# Shaping an antibody Fv against an RNA recognition motif

The starting design is an antibody Fv that lays its heavy-chain loop CDR-H3 along a strand of the target, an RNA recognition motif domain-containing protein from Flavipsychrobacter sp. JY13-12.

Target: MKVLVSNLNVHATEQDLKALFAAFGNLLSVKLIRGWDSYESRGLAVVEFEQRHAGERALQLLDHTNYMEQLMGISEIRAPYSLASQSLATSY

Starting design: VH: EVQLVQSGAEVKKPGSSVKVSCKASGGTSSNYSFSWVRQAPGQGLEWMGGYLSEIGDTNYAQKFQGRVTITADESTSTAYMELSSLRSEDTAVYYCARLENLNEENPGVITLTMAYWGQGTLVTVSS VL: DIQMTQSPSSLSASVGDRVTITCRASQSVSTLLNWYQQKPGKAPKLLIYDASRLQSGVPSRFSGSGSGTDFTLTISSLQPEDFATYYCQQSGSRKWTFGQGTKLEIK

Predicted structure:
Amino acid sequence: MKVLVSNLNVHATEQDLKALFAAFGNLLSVKLIRGWDSYESRGLAVVEFEQRHAGERALQLLDHTNYMEQLMGISEIRAPYSLASQSLATSY
Amino acid sequence: EVQLVQSGAEVKKPGSSVKVSCKASGGTSSNYSFSWVRQAPGQGLEWMGGYLSEIGDTNYAQKFQGRVTITADESTSTAYMELSSLRSEDTAVYYCARLENLNEENPGVITLTMAYWGQGTLVTVSS
Amino acid sequence: DIQMTQSPSSLSASVGDRVTITCRASQSVSTLLNWYQQKPGKAPKLLIYDASRLQSGVPSRFSGSGSGTDFTLTISSLQPEDFATYYCQQSGSRKWTFGQGTKLEIK
Repeated sequence: MKVLVSNLNVHATEQDLKALFAAFGNLLSVKLIRGWDSYESRGLAVVEFEQRHAGERALQLLDHTNYMEQLMGISEIRAPYSLASQSLATSY
Repeated sequence: EVQLVQSGAEVKKPGSSVKVSCKASGGTSSNYSFSWVRQAPGQGLEWMGGYLSEIGDTNYAQKFQGRVTITADESTSTAYMELSSLRSEDTAVYYCARLENLNEENPGVITLTMAYWGQGTLVTVSS
Repeated sequence: DIQMTQSPSSLSASVGDRVTITCRASQSVSTLLNWYQQKPGKAPKLLIYDASRLQSGVPSRFSGSGSGTDFTLTISSLQPEDFATYYCQQSGSRKWTFGQGTKLEIK
């Protein structure tokens, strides 16, 4: 299960995120994204959990929580979809 | 090696729309990230926007916000840019560029770079 | 938006010369700065990424340096094929921007 981590403190490191998210279960990857903000927030990361239940727990417990003095956002990254083929009727 | 082939030149009237396509070959289907850059005759490069497939996010330059739509079809490895309400100052060559993470030294950090470019598509807007 | 200012706007140089082009950002972009070469009628070509990293297939006479707001592209010994327009581009913010370009002409 992949999650998008948003509104991260710009000083958050890959190791900081590993320490935070590994508490929920084994991680397949942690990647910081530089130079691409999904909103007005500055820090983005992708965290992939080996087990879906670990990612679901992390999302439930950490979304909208204060982390390094910022309100961190967590959402699930689902399978990619094509905007050219259909409207966004199912994107919610 | 990634190759990008864009759709052919277009002549448009003011107030109409144009949709330029960019077909990629030689990449993975999971890397579907593109930017669009235009260049008016005798002018510099202008970033219009991009799409990051890893997180499903689109980003537009402020100048084009509300007039540009960037989409992609993963099944055909094709990116699209549509520009509406065309004006004569929209006459330009439109480039697609594939975004690559070239950072091999820090695999835990993604740095997106316009590494491969299409041949360009001339769009002429005239009355 | 972060504005990118290149200097000079144009220059003339001879084969064998050392050439330096500068790029200044209105705000810090860390090392998220790229350099492109464009020849007339051709698409831009990536030269340097992440301020100082040389793209595969680019000759070693090209080098980049800087961080924050001040960046430099250097061509150590100018070759005939290096006469082109050069652009810097920042990816340190949500809204990417290019410099105005520097036209390098044969003297």

Binder residues are marked VH or VL and numbered sequentially along each chain; unmarked residues belong to the target. Every structure and binding outcome here is computed, with nothing measured in the laboratory.

VH Gly108 and VH Ile110 pair with the target strand through backbone hydrogen bonds at Leu32 and Arg34. The Arg34 side chain forms a salt bridge with VL Asp50. In the adjoining loop, Trp36 sits among VH Leu52, VH Leu112 and VL Trp96 and hydrogen-bonds to VH Asp57. Each trial is compared with the working design, the best so far.

## CDR-L3 and CDR-H2 at the margins

In trial 1, VL G92I leaves the Fv an equally good binder by prediction. The glycine only grazes Gly35, and isoleucine merely adds a brush with Asp37. The pose shifts, bringing VH Asp57 to Ser87 and Leu88 without net benefit, so the glycine stays.

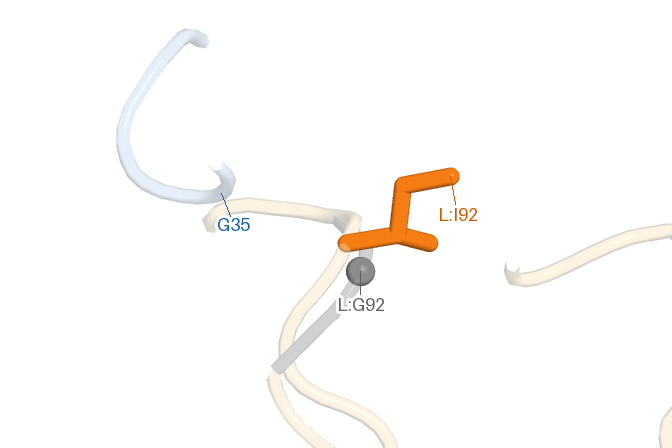
VL G92I near Gly35, with the old side chain gray, the new one orange and target residues blue. In every panel, a dashed line is a polar contact in that particular model; a bond that most other predictions lack is treated as absent in the text.

Versus the working design, VH G56Y in trial 2 is predicted to bind better. Glycine has no lasting contact here, whereas tyrosine lies against Ile77, Arg78, Ala79 and Pro80, and VH Glu54 gains a salt bridge with Lys31. The broad ring probably covers loop surface that was going unused. This mutation is carried forward.

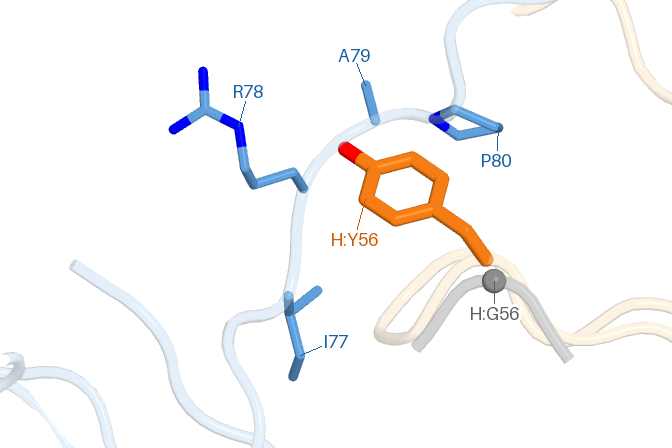
VH G56Y beside Ile77, Arg78, Ala79 and Pro80.

In trial 3, VH Y56L appears to compromise modelled binding. Leucine reaches only Ile77, giving up the rest of that loop, although VL Arg94 picks up Tyr39. Hydrophobicity alone seems insufficient without the ring's reach, and tyrosine remains.

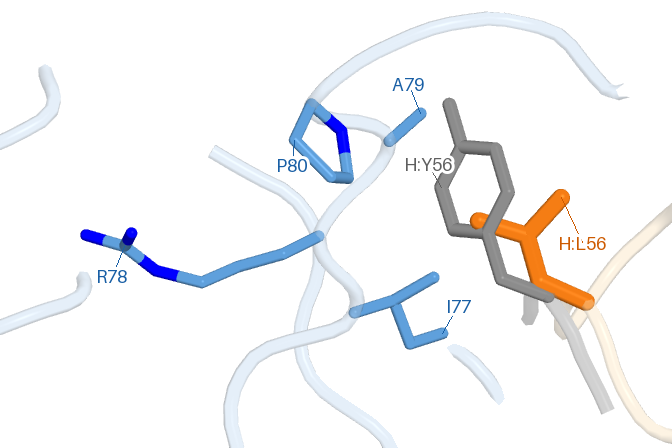
VH Y56L with the loop from Ile77 to Pro80.

## The paired strand and the Trp36 loop

Trial 4 introduces VH G108N, and the computed outcome is no real change. Asparagine preserves the backbone bond to Leu32 and adds a hydrogen bond to Glu14 on a helix. That bond may only repay the cost of taking water away from both groups. The mutation is not adopted here.

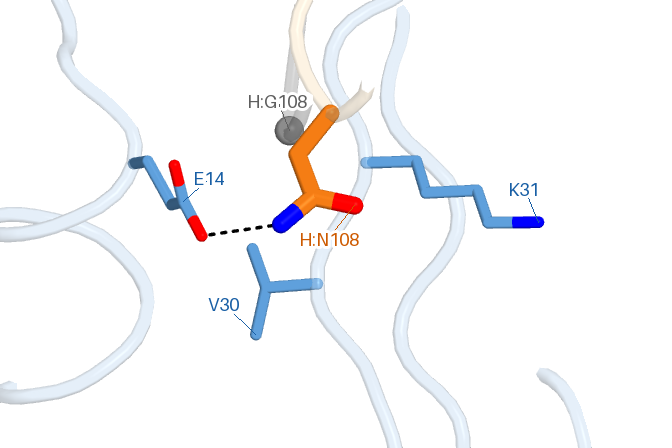
VH G108N near Glu14, Val30 and Lys31.

In trial 5, VH L52D + VL G92N + VL R94D yields a far weaker predicted binder. VH Asp52 keeps Trp36 but loses Ile33, and VL Asn92 only skims the loop. VL Asp94 trades the arginine's salt bridge with Asp37 for a backbone bond, placing like charges together. Repulsion is plausible, though no mutation is isolated.

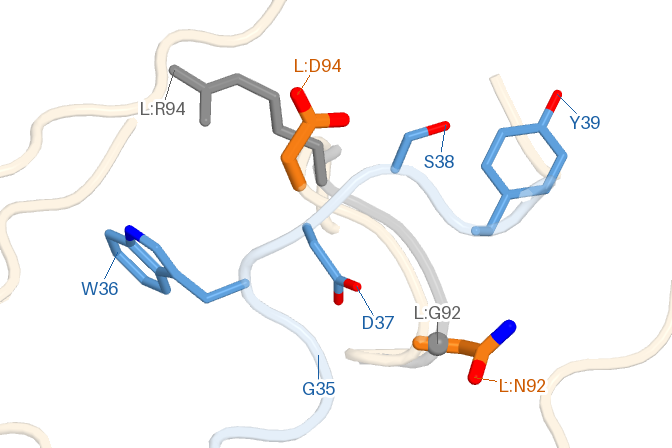
VL R94D and VL G92N along the loop from Gly35 to Tyr39.

Against the working design, VH L52E + VH I110P + VH L112I in trial 6 is expected to bind far worse. The pose shifts, and the backbone bonds to Leu32 and Arg34 disappear. VH Glu52 loses Ile33, and VH Ile112 only brushes Trp36. Proline lacks the amide hydrogen used in strand pairing, making it a likely but unproven cause.

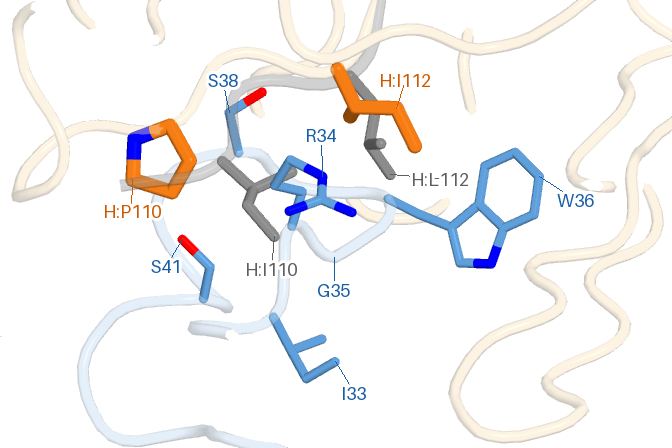
VH I110P and VH L112I near Ile33, Arg34 and Trp36, with the old binder laid onto the new pose.

In trial 7, VH Y51K + VH G108F + VL W96L appears to compromise predicted binding severely. No reliable pose emerges, so the new contacts are unknown. The mutations put a charge near Trp36, add bulk at the strand pairing and remove the VL tryptophan that hydrogen-bonds to the Gly35 backbone. Any of these could contribute.

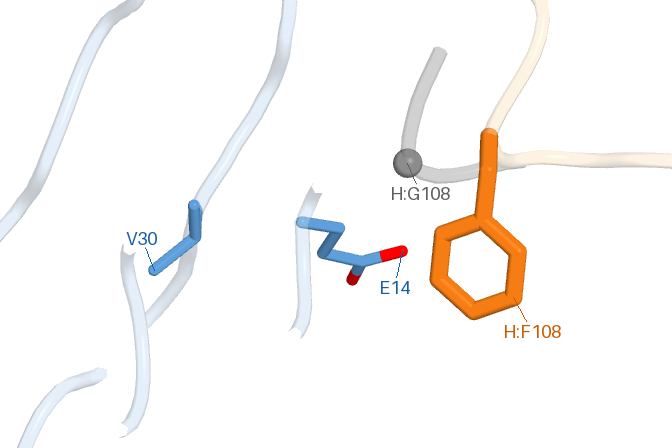
VH G108F near Glu14 and Val30, with the variant laid onto the earlier design's pose.

Trial 8 makes VH I110K + VL S91W + VL R94Y, and predicted binding declines steeply. Again the complex cannot be placed with confidence. Lysine at VH 110 might be repelled by Lys31, tryptophan might crowd Gly35 where serine scarcely touched, and tyrosine cannot keep the Asp37 salt bridge.

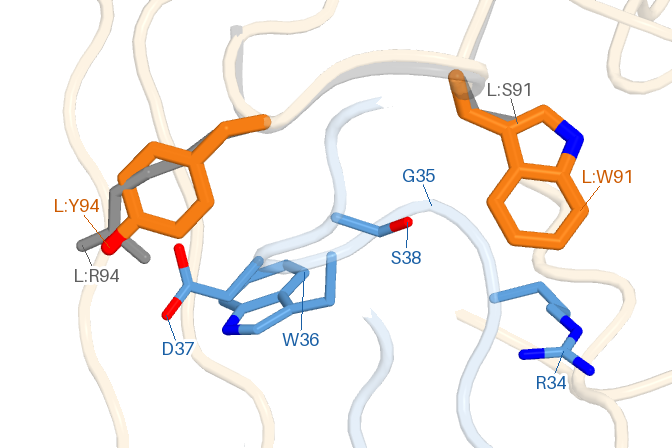
VL R94Y and VL S91W by residues Arg34 to Ser38, with the variant laid onto the earlier design's pose.

## CDR-H2 and CDR-L3 around Trp36

In trial 9, VH L52N leaves the Fv about as good a binder in the model. Asparagine keeps Trp36 and releases Ile33, and the pose shifts. VH Ile55 moves from Ile77 to Trp36, which VH Leu112 leaves, while Lys2 exchanges its salt bridge with VH Glu54 for a hydrogen bond with VH Tyr56. These trades seem to cancel, and leucine stays for now.

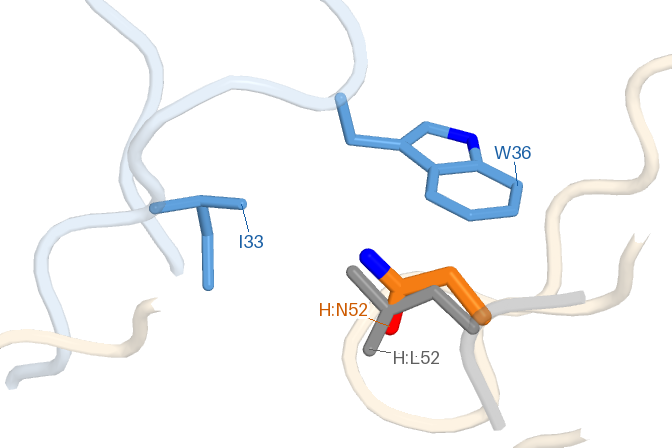
VH L52N beside Ile33 and Trp36.

Versus the working design, VH D57L + VH T111A + VL S93N in trial 10 is predicted to bind worse. VH Leu57 touches Leu88 but cannot make the aspartate's hydrogen bond to Trp36. The other mutated positions have only glancing contacts before and after, which makes the lost bond the leading suspect.

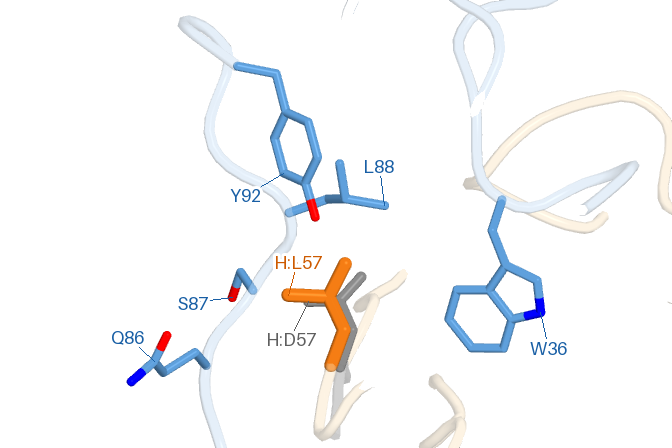
VH D57L near Trp36, Leu88 and Tyr92.

In trial 11, VL S93N alone appears neutral for computed binding and is not adopted. Serine grazes Ser38, and asparagine just as lightly meets Gly35, Asp37 and Glu40. The decline in trial 10 therefore probably comes from its VH mutations.

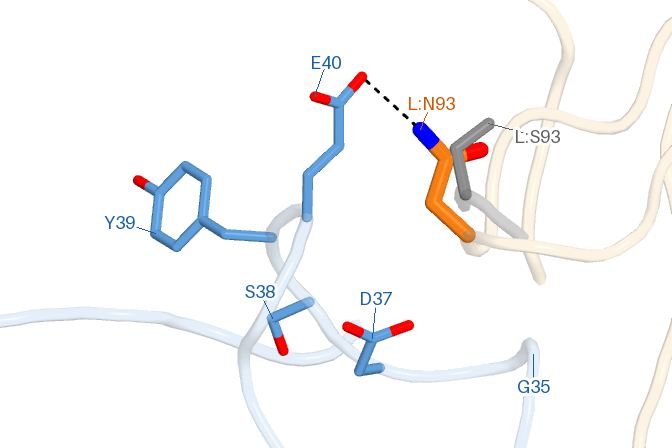
VL S93N near Gly35, Asp37, Ser38 and Glu40.

Trial 12 brings in VH D57G + VH L99Y + VH G108I, and the result is a large predicted decline, with no dependable pose. Glycine removes the side chain that bonds to Trp36, tyrosine enlarges a residue lying against that ring, and isoleucine adds branching at the strand pairing. Their effects cannot be separated.

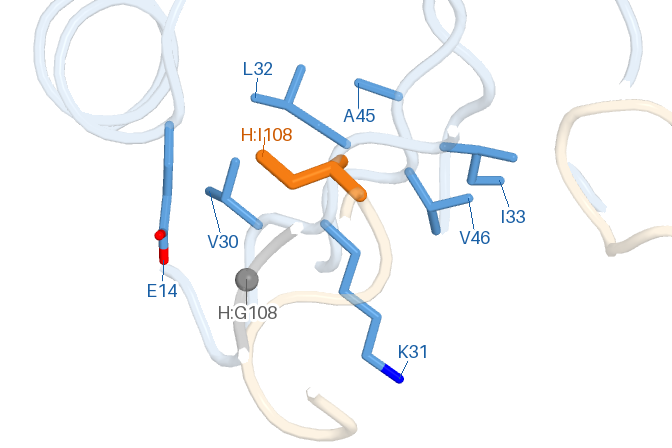
VH G108I near Glu14, Val30 and Leu32, with the variant laid onto the earlier design's pose.

In trial 13, VL S93H gives an equally good predicted binder. Histidine makes no persistent target contact, and losing the serine's faint touch on Ser38 seems to cost nothing. Serine is retained.

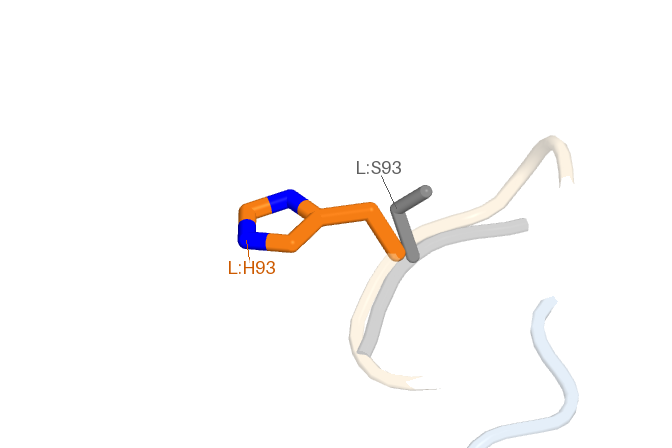
VL S93H, with the old binder laid onto the new pose and no target residue close enough to draw.

Compared with the working design, VH D57Y in trial 14 is expected to bind worse. Tyrosine rests against Trp36 and Ala89, but the hydrogen bond to Trp36 is gone. This single mutation suggests that aromatic contact is a poor substitute for a short, well-placed acceptor.

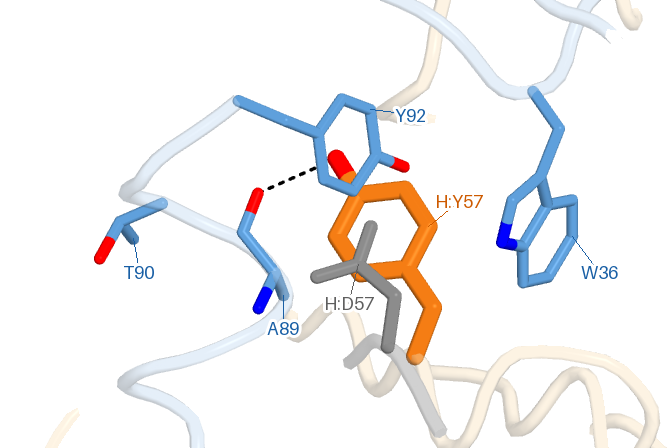
VH D57Y among Trp36, Ala89, Thr90 and Tyr92.

In trial 15, VH L52V + VH D57F + VH V109F appears to compromise modelled binding badly. VH Val52 loses Ile33, VH Phe57 meets Trp36 and Tyr92 without the hydrogen bond, and VH Phe109 keeps the valine's partners, Leu32 and Arg34. The pose shifts, breaking the salt bridges from VH Glu54 to Lys2 and Lys31. Several losses may be adding up.

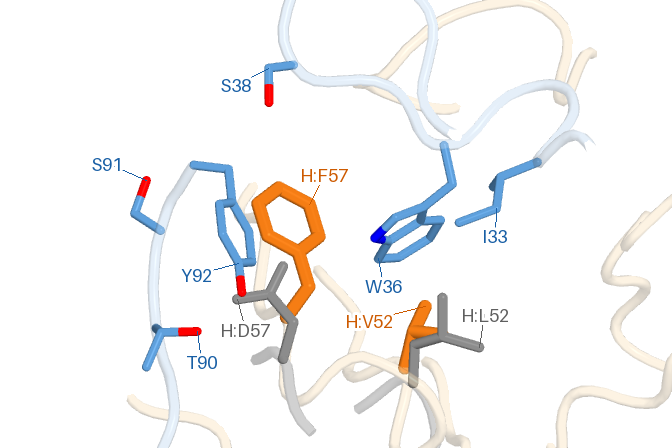
VH D57F and VH L52V near Ile33, Trp36 and Tyr92.

## The light-chain rim and the heavy-chain loops

Trial 16 makes VL S28N, with essentially no change in predicted binding. This CDR-L1 serine only skims Glu40, and asparagine finds no regular partner. The position seems too peripheral to matter, and serine stays.

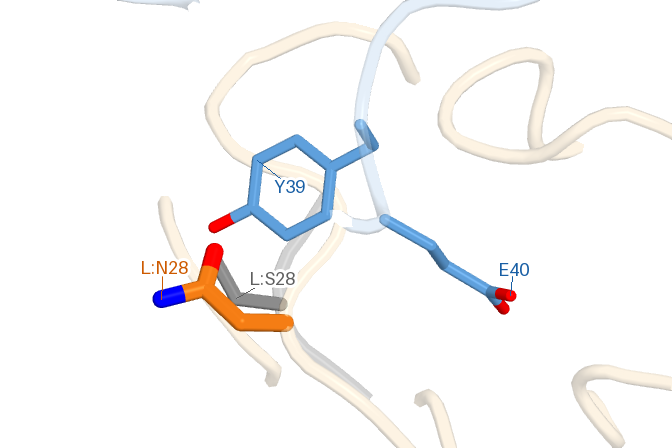
VL S28N near Tyr39 and Glu40.

In trial 17, VH L52N + VH G108N + VL S93N makes the Fv a stronger predicted binder. VH Asn108 bonds to Glu14 while keeping its backbone link to Leu32, and VL Asn93 brushes Gly35 and Asp37. VH Asn52 keeps Trp36, with the same exchanges as in trial 9, including VH Tyr56 bonding to Lys2. Each mutation was neutral alone, so small benefits may be accumulating, though the contacts do not show why. All three join the working design.

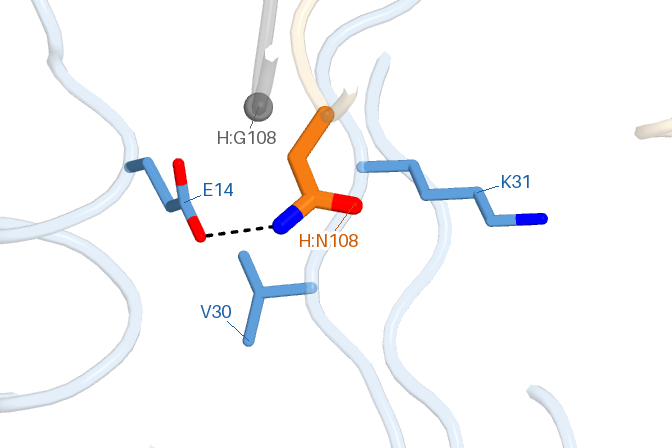
VH G108N beside Glu14, Val30 and Lys31.

Versus this working design, VH L99I + VH T111P + VL R94V in trial 18 is predicted to bind far worse, and no trustworthy pose results. The original VH residues only graze Trp36 and Arg34, but proline could distort the neighboring strand pairing. Valine removes the arginine side chain that lay along Asp37 and Ser38. The cause remains unresolved.

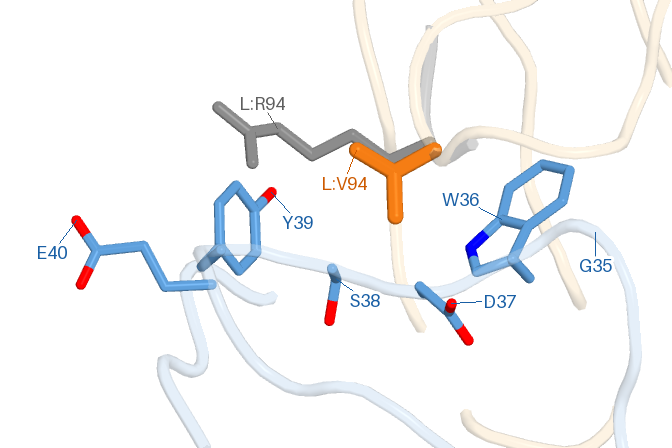
VL R94V along residues Gly35 to Glu40, with the variant laid onto the earlier design's pose.

## The assembled interface

The best design comes from trial 17 and carries VH L52N + VH G56Y + VH G108N + VL S93N. It is predicted to bind far better than the start, with a confidently modelled interface.

Final design: VH: EVQLVQSGAEVKKPGSSVKVSCKASGGTSSNYSFSWVRQAPGQGLEWMGGYNSEIYDTNYAQKFQGRVTITADESTSTAYMELSSLRSEDTAVYYCARLENLNEENPNVITLTMAYWGQGTLVTVSS VL: DIQMTQSPSSLSASVGDRVTITCRASQSVSTLLNWYQQKPGKAPKLLIYDASRLQSGVPSRFSGSGSGTDFTLTISSLQPEDFATYYCQQSGNRKWTFGQGTKLEIK

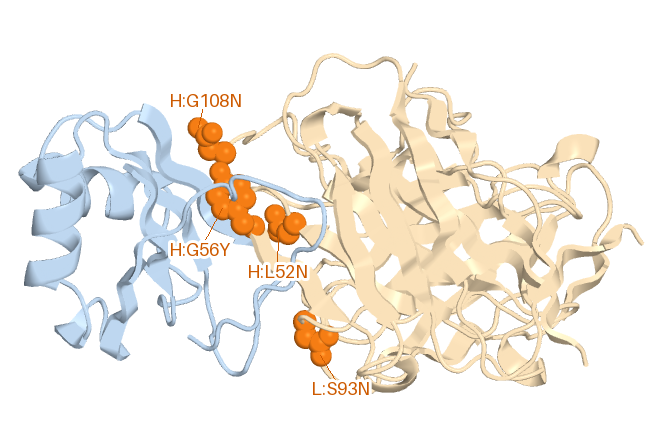
The whole final complex, target pale blue and binder pale orange, with side chains that differ from the start as orange spheres.

The predictions favor a binder that pairs its backbone with Leu32 and Arg34, with nonpolar VH Val109 and VH Ile110 lying along the strand. They retain acidic partners for the target's basic residues, VL Asp50 for Arg34 and VH Glu54 for Lys31. Around Trp36, they favor a short hydrogen-bond acceptor at VH 57, with VL Trp96 and VH Ile55 supplying nonpolar contact. The clearest single gain is a broad aromatic ring at VH 56, spanning Ile77 to Pro80.

Asparagines at VH 52, VH 108 and VL 93 help when introduced together, while the rim positions VL 28, 92 and 93 are indifferent to the single mutations tried. The predictions argue against leucine at VH 56 and against trading away the hydrogen bond at VH 57. More tentatively, since the evidence comes only from combinations, they disfavor proline at VH 110 or 111, bulky hydrophobic residues at VH 108, acids at VH 52, and replacing VL Arg94 or VL Trp96.